Target, a bacterial alkylhydroperoxidase: MSTRVNHFKVTPALVKSLSELSMATGNTSIAPTLKHLIDIRVSQLNGCTFCLDMHTKEAKIDGERELRIYHLSAWRESPLFSAREKAALAFAEALTRINEHGVSDALYRSLAEHFSETEIAELNFVIAVINTWNRLQITSRAVPGSMDAAYGLNKANLE

Starting nanobody, numbered sequentially along the chain: QVQLVESGGGLVQPGGSLRLSCAASGFTPNFLLETWVRQAPGKGPEWIATIWRAGVTAYDDSTKGRFTISRDNAKNTLYLQMTSLKPEDTALYYCAKVNSGVALDLELLLAYRGPGTQVTVSS

Structure prediction before any mutation:
């Protein structure tokens, strides 16, 4: 049983603002498939089991291959991801672990080979938003799957 | 901004049927999920049904078997077919459409709703 802060109840206006930004990231040139991969991978890196559970189910309901989800923790060596997808995943890891190496010139050049300037900015927001949600849900010790029934996430058939 | 308008409510006798509609206008992104929620006087919001972008549906147990969620993507319209209506179904019915799974709280989900359509089941 969690006794930690519930941001949705205590700071509803801040949560609403974050949710509006989250909605805006879903309405960009970034394909939903790629956004699902980023949401899952960042949640893996940060150890946010609530977010990992939710975004894995969302990706599956939205048609993602289970095997691509299973390979995501080892995406660099996997032939199941395109070079464009790998560039985005590398960016997501660099921004999530930003204090390790920042965003190197080599990484930025690799991004520019696959993404326009606008798309790079949109990716940055996608990555920032999932990192922010990870922090809120980890702090609150949100229970994985606790909100599944409200959105039919149990239809992913992942138990 | 997307504008949502619910319609199709009204006064109906117990056992009756209604079909609610939720029309979207303005910029209509490819929504991840679309949902129906209701709120009766003096009660909190109550989730009814969701349809996901890929067509997967889910229903609350209290209305399962009586209510059917559907949509017509060509018309940007979400529907709720209600049958075997009961007095306890009396409520203001809202639709909400989101393009991110971040909207986990019913109160927050209602921030993305239309003005609602009243359903009154009179015994």
């Amino acid at each position: 049983m969690s006794t930690r802060v519930n941001h949705f109840k205590v700071t509803p206006a801040l949560v609403k603002s974050l949710s509006e930004l989250s909605m805006a990231t879903g309405n960009t040139s970034i394909a939903p498939t790629l956004k699902h991969l980023i949401d899952i991978r960042v949640s893996q890196l940060n150890g946010c089991t609530f977010c990992l559970d939710m975004h894995t189910k969302e990706a599956k309901i939205d048609g993602e291959r289970e095997l691509r989800i299973y390979h995501l923790s080892a995406w660099r060596e996997s032939p199941l991801f395109s070079a464009r997808e790998k560039a985005a995943l590398a960016f997501a890891e660099a921004l999530t672990r930003i204090n390790e190496h920042g965003v190197s010139d080599a990484l930025y050049r690799s991004l520019a080979e696959h993404f326009s300037e606008t798309e790079i900015a949109e990716l940055n927001f996608v990555i920032a938003v999932i990192n922010t949600w990870n922090r809120l849900q980890i702090t609150s010790r949100a229970v994985p799957g606790s909100m599944d029934a409200a959105y039919g996430l149990n239809k992913a058939n992942l138990e | 901004q997307v504008q949502l308008v619910e319609s199709g409510g009204g006064l109906v006798q117990p056992g009756g049927s209604l079909r609610l509609s939720c029309a979207a206008s303005g910029f209509t992104p490819n929504f991840l999920l679309e949902t129906w929620v209701r709120q009766a006087p003096g009660k909190g919001p109550e989730w009814i049904a969701t349809i996901w972008r890929a067509g997967v549906t889910a229903y609350d147990d209290s209305t399962k078997g009586r209510f059917t969620i559907s949509r017509d993507n060509a018309k940007n319209t979400l529907y709720l077919q209600m049958t075997s209506l009961k007095p306890e179904d009396t409520a203001l019915y809202y639709c909400a459409k989101v393009n991110s799974g971040v909207a986990l709280d019913l109160e927050l989900l209602l921030a993305y709703r239309g003005p609602g359509t009243q359903v009154t089941v009179s015994s």

All structures and outcomes below were computed, and none was measured in an experiment.

## Step 1: L108K

Following L108K in CDR3, the binder was predicted to bind less tightly. The leucine had rested against target F8, K16 and S19. Lysine stayed on F8, hydrogen-bonded to its backbone and reached target P12, but left K16 and S19. A positive charge was probably a poor neighbour for target K16. The starting sequence remained the working design.

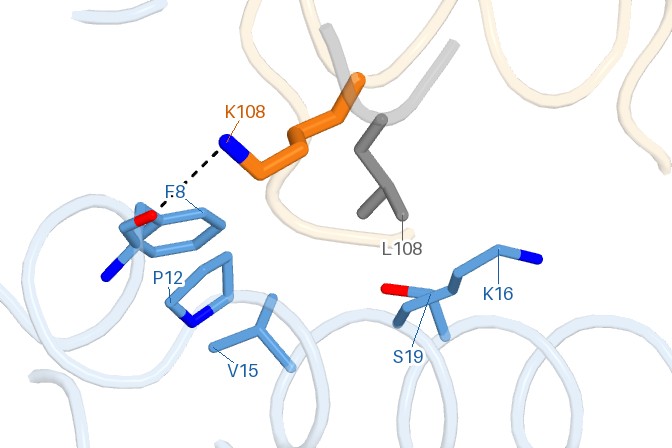
L108K, with the old side chain in gray, the new one in orange, and target F8, P12, K16 and S19 in blue. Dashes in these pictures mark polar contacts in a single prediction; the text goes by what most predictions agree on, which may be fewer bonds.

## Step 2: N99D

Swapped into the working design, N99D in CDR3 left predicted binding about the same and was not kept. Aspartate lay against target M23 and G26 as asparagine had, but lost the hydrogen bond to the M23 backbone. A charged aspartate side chain cannot donate such a bond, although the loss seemed to cost little here.

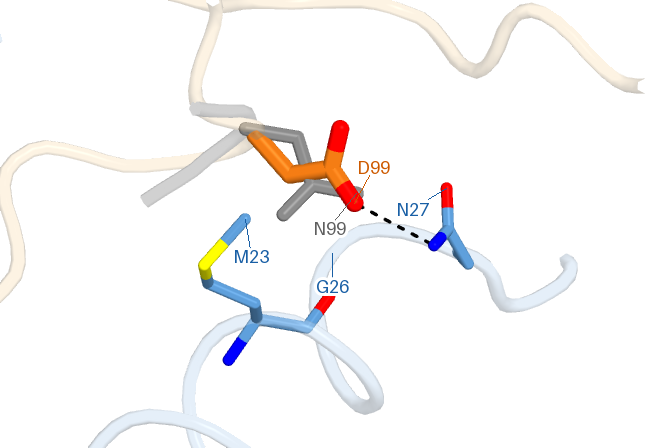
N99D beside target M23, G26 and N27.

## Step 3: G101P

With G101P in CDR3, the binder ranked below the working design in predicted binding. Glycine had only grazed target M54 and E58, whereas proline pressed against both and against Y151. Despite the added contact, the rigid ring may have crowded the site or denied the loop a shape open to glycine.

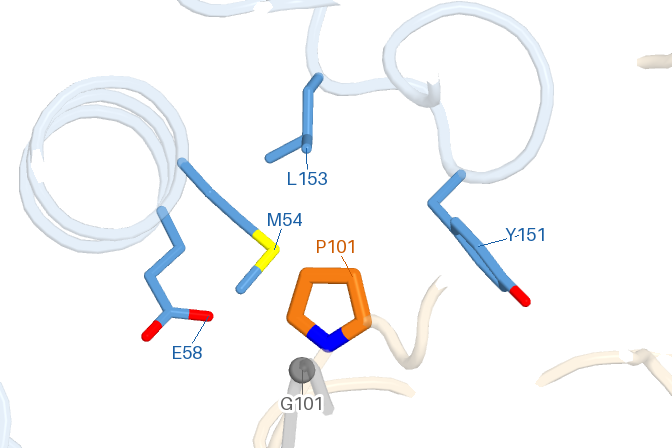
G101P among target M54, E58, Y151 and L153.

## Step 4: L33V

The swap L33V in CDR1 loosened the binder's modelled hold. Leucine had just reached target Y151, and the shorter valine made no consistent contact with the target. Binder W52 also lost its packing against Y151, so the leucine may have helped to position neighbouring side chains.

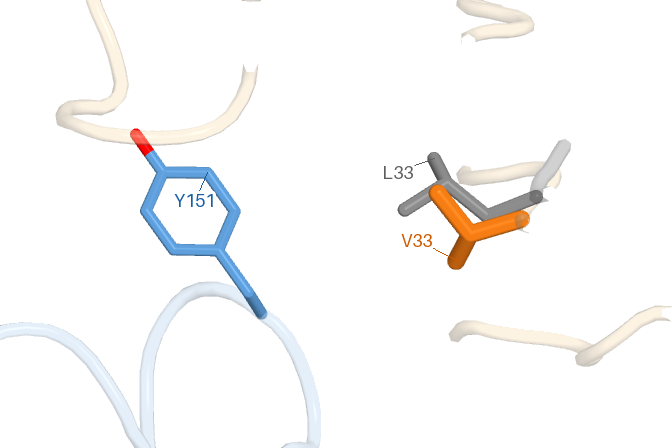
L33V near target Y151.

## Step 5: R53K

Swapping in R53K in CDR2 gave a far weaker binder in the prediction. Arginine had lain against target P32 and formed a salt bridge with target D62. With lysine, the binder could not be placed reliably on the target. Positive charge alone was apparently insufficient without arginine's reach and its broad guanidinium group.

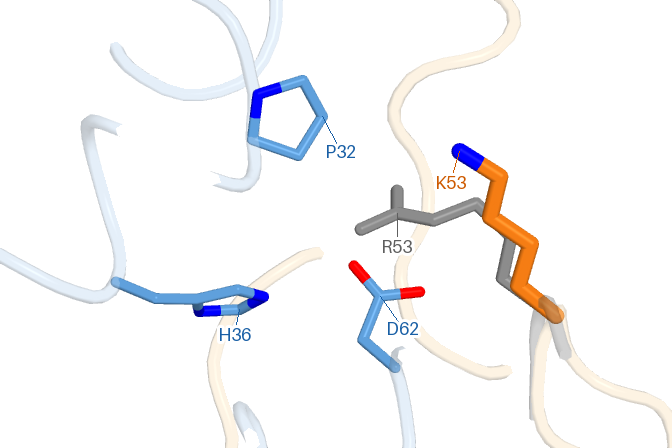
R53K with target P32, H36 and D62.

## Step 6: N99T

For predicted binding, N99T in CDR3 was beneficial. Threonine kept the hydrogen bond to the backbone of target M23 and the contact with G26, while giving up asparagine's packing against M23. Its compact, branched side chain may have steadied the loop, but the contacts alone did not explain the gain. N99T entered the working design.

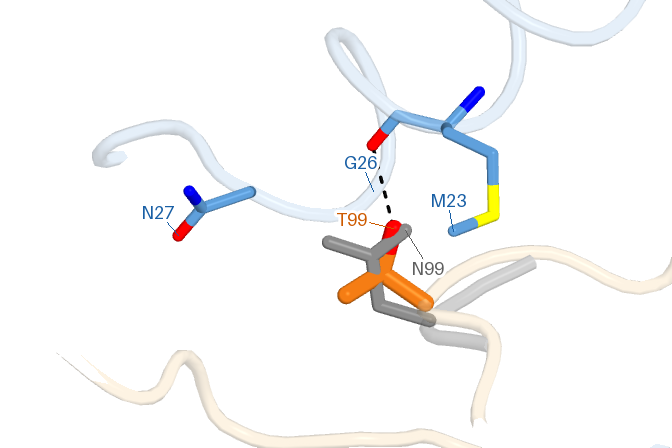
N99T beside target M23, G26 and N27.

## Step 7: L106W

Following L106W in CDR3, the binder was expected to bind less tightly. Leucine had brushed target Y151, and tryptophan settled against both A150 and Y151. Meanwhile, binder W47 lost its hydrogen bond to the A150 backbone, and binder L109 lost contact with Y151. The large ring probably made room at its neighbours' expense, and it was dropped.

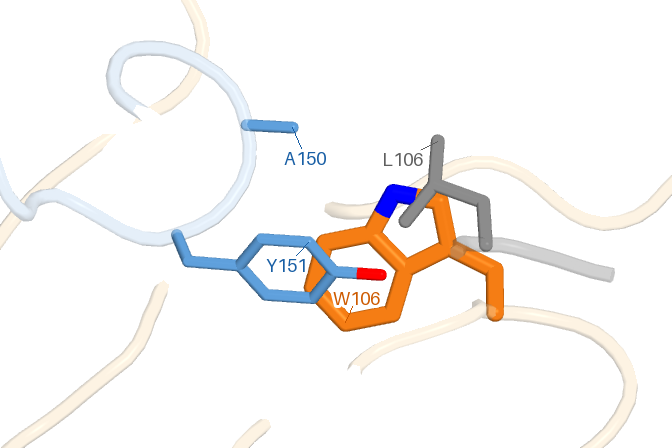
L106W with target A150 and Y151.

## Step 8: R53H

Introduced into the working design, R53H severely impaired predicted binding. Where arginine had met target P32 and paired with D62, histidine yielded no dependable model of the complex. It is shorter and mostly uncharged at neutral pH. Taken with the lysine result, this suggested that the site needed both the shape and the charge of arginine.

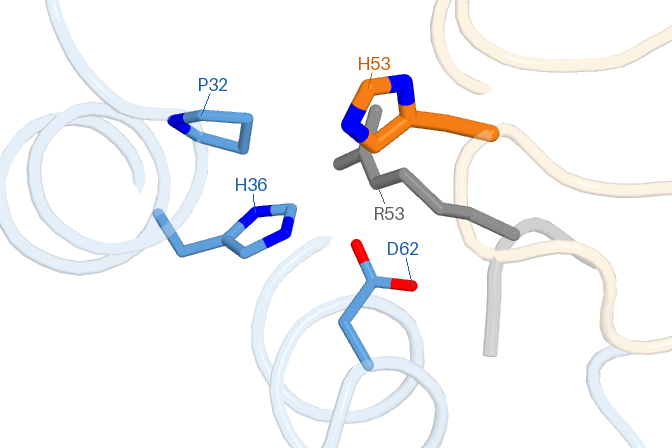
R53H with target P32, H36 and D62.

## Step 9: L106I

With L106I, the binder ranked alongside the working design in predicted binding. Leucine's faint contact with target Y151 gave way to a hydrogen bond between the isoleucine backbone and that residue, while binder L104 lost contact with target M147. The position seemed to tolerate a side chain of leucine's size better than tryptophan. Leucine was retained.

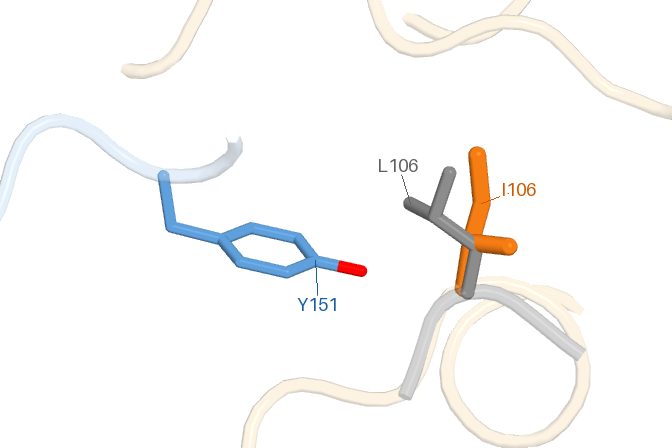
L106I near target Y151.

## Step 10: A103G

The swap A103G in CDR3 tightened the binder's computed hold. Alanine had sat against target F8 and W133, whereas glycine only skimmed these and M147. Elsewhere, binder L32, L33 and W47 gained contacts with target E58, Y151 and G152, respectively, although binder W47 and W52 lost hydrogen bonds to the target backbone. Removing the methyl group may have let the loop relax and the binder reseat itself. A103G joined N99T in the working design.

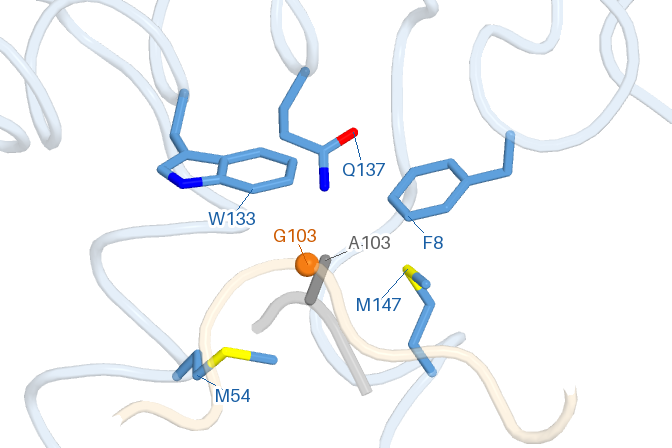
A103G among target F8, M54, W133, Q137 and M147.

## Step 11: W52Y

With W52Y swapped into CDR2, the design ended up a far weaker predicted binder. Tryptophan had spanned target I61, Y151, G152, L153 and A156. Tyrosine packed against only I61 and L153, and added a hydrogen bond to the Y151 backbone. That bond apparently could not replace the broad surface of the indole ring, so tryptophan stayed.

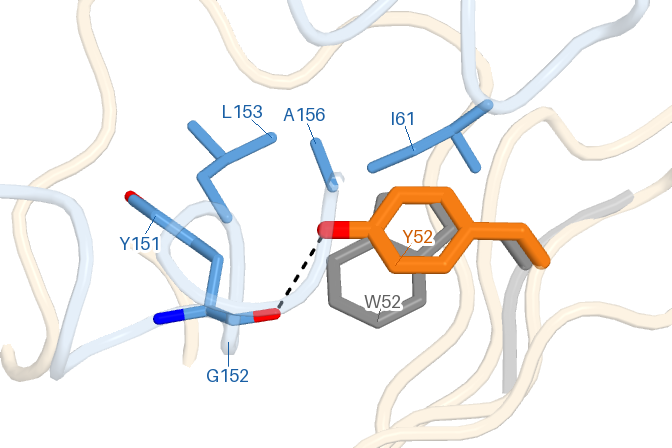
W52Y against target I61, Y151, G152, L153 and A156.

## Step 12: L32Y

For predicted binding, L32Y in CDR1 was very harmful. Leucine had leaned on target E58, but with tyrosine no trustworthy binding arrangement emerged. The longer, rigid side chain may not have fitted, though there were no new contacts against which to check this. The swap was discarded.

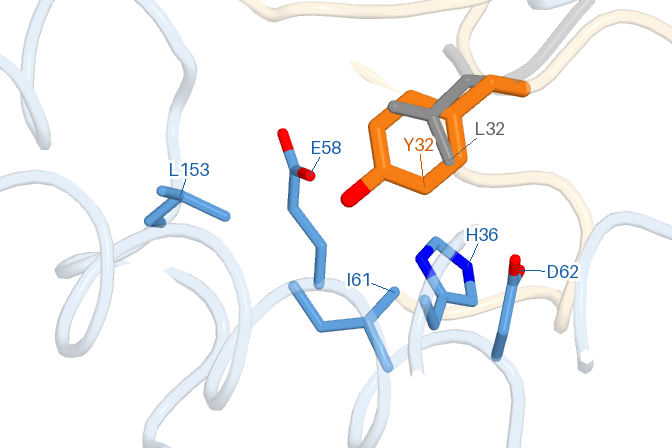
L32Y near target H36, E58, I61, D62 and L153.

## Step 13: V102E

Following V102E in CDR3, the binder was predicted to bind more tightly. Glutamate preserved valine's packing against target M54, H55 and W133, and added hydrogen bonds to target S22, H55 and W133. Its carboxylate came close to target D39, a like charge, but the new bonds apparently outweighed the repulsion. A site occupied by a hydrophobic residue had thus held polar partners that valine could not use. V102E was carried forward.

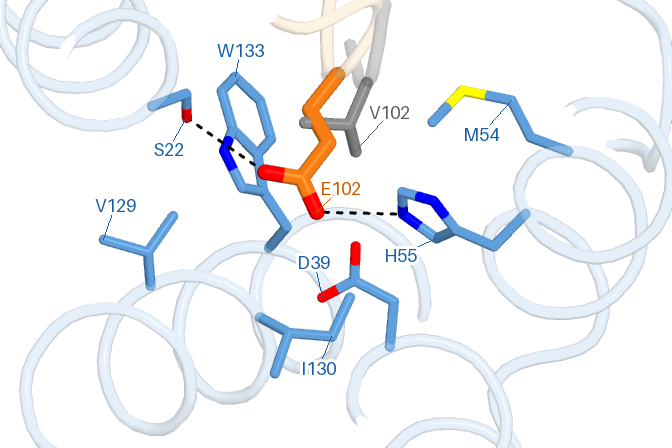
V102E among target S22, D39, M54, H55 and W133.

## Step 14: V98L

Placed in the working design, V98L in CDR3 did not appreciably alter predicted binding. Valine had packed against target M23, which leucine only grazed, and binder T99 lost its hydrogen bond to that residue's backbone. Binder F27 and F31 gained contacts with target N27 and M23, respectively, perhaps balancing the losses. Valine stayed.

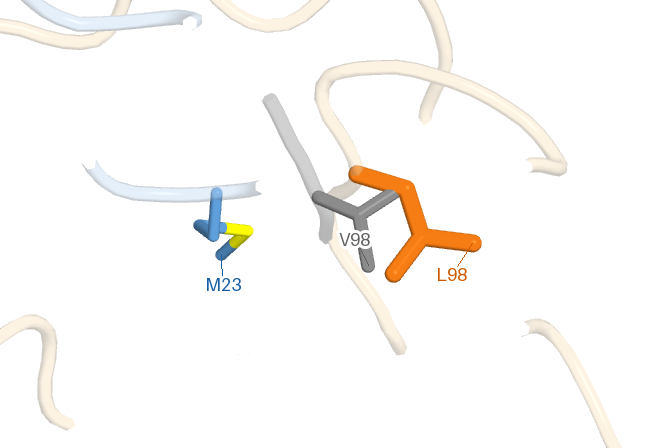
V98L beside target M23.

## Step 15: G101Y

With G101Y, the binder fell below the working design in predicted binding. Tyrosine packed against target M54, E58 and Y151, which glycine had scarcely reached, and against L153. Hydrogen bonds to the backbone of target Y151 were rearranged, with binder W47 and T50 losing theirs and W52 gaining one. As with proline, more contact did not help, suggesting that the loop needed glycine's small size or flexibility. Glycine was retained.

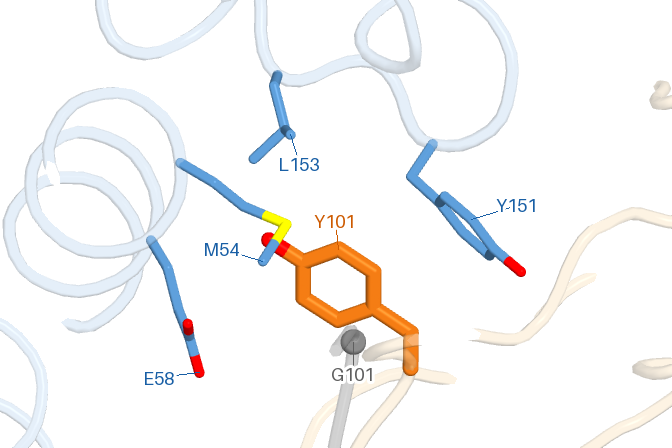
G101Y among target M54, E58, Y151 and L153.

## The resulting design

The best design carried N99T/V102E/A103G and was predicted to bind far better than the starting nanobody, with a confidently modelled interface.

Final sequence: QVQLVESGGGLVQPGGSLRLSCAASGFTPNFLLETWVRQAPGKGPEWIATIWRAGVTAYDDSTKGRFTISRDNAKNTLYLQMTSLKPEDTALYYCAKVTSGEGLDLELLLAYRGPGTQVTVSS

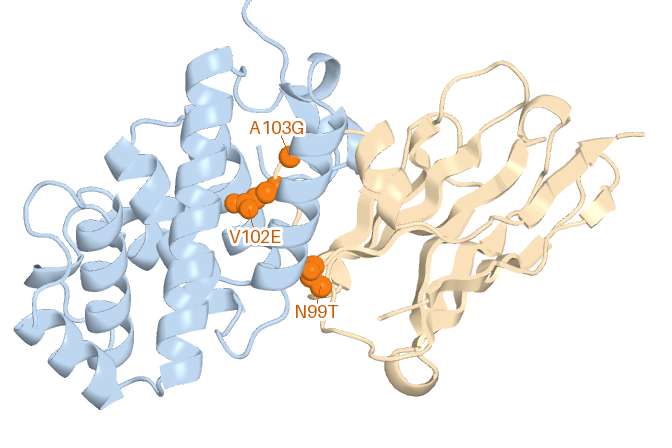
The final complex, with the target in pale blue, the binder in pale orange and the changes N99T/V102E/A103G as orange spheres.

## What the predictions favored

In CDR2, the predictions favored arginine at binder position 53, paired with target D62, and tryptophan at 52, spread across target I61 and the stretch from Y151 to A156. In CDR3, they favored threonine at 99, bonded to the target M23 backbone, and glutamate at 102, bonded to target S22, H55 and W133, with a glycine on each side. Leucine was preferred to the single alternative tried at each of binder positions 32, 33 and 108. Binder W47 and T50 also engaged target Y151, and binder D61 paired with target K155, but these positions were never varied.

Modest aliphatic swaps at binder positions 98 and 106 made little predicted difference. The changes to avoid were substitutes for R53, even a positive one, a smaller ring at 52, a shorter side chain at 33, lysine at 108, proline at 101, and bulky aromatics at 32, 101 or 106. For this target, the predictions favored supplying hydrogen-bond partners and leaving the loop room to adjust over filling every gap.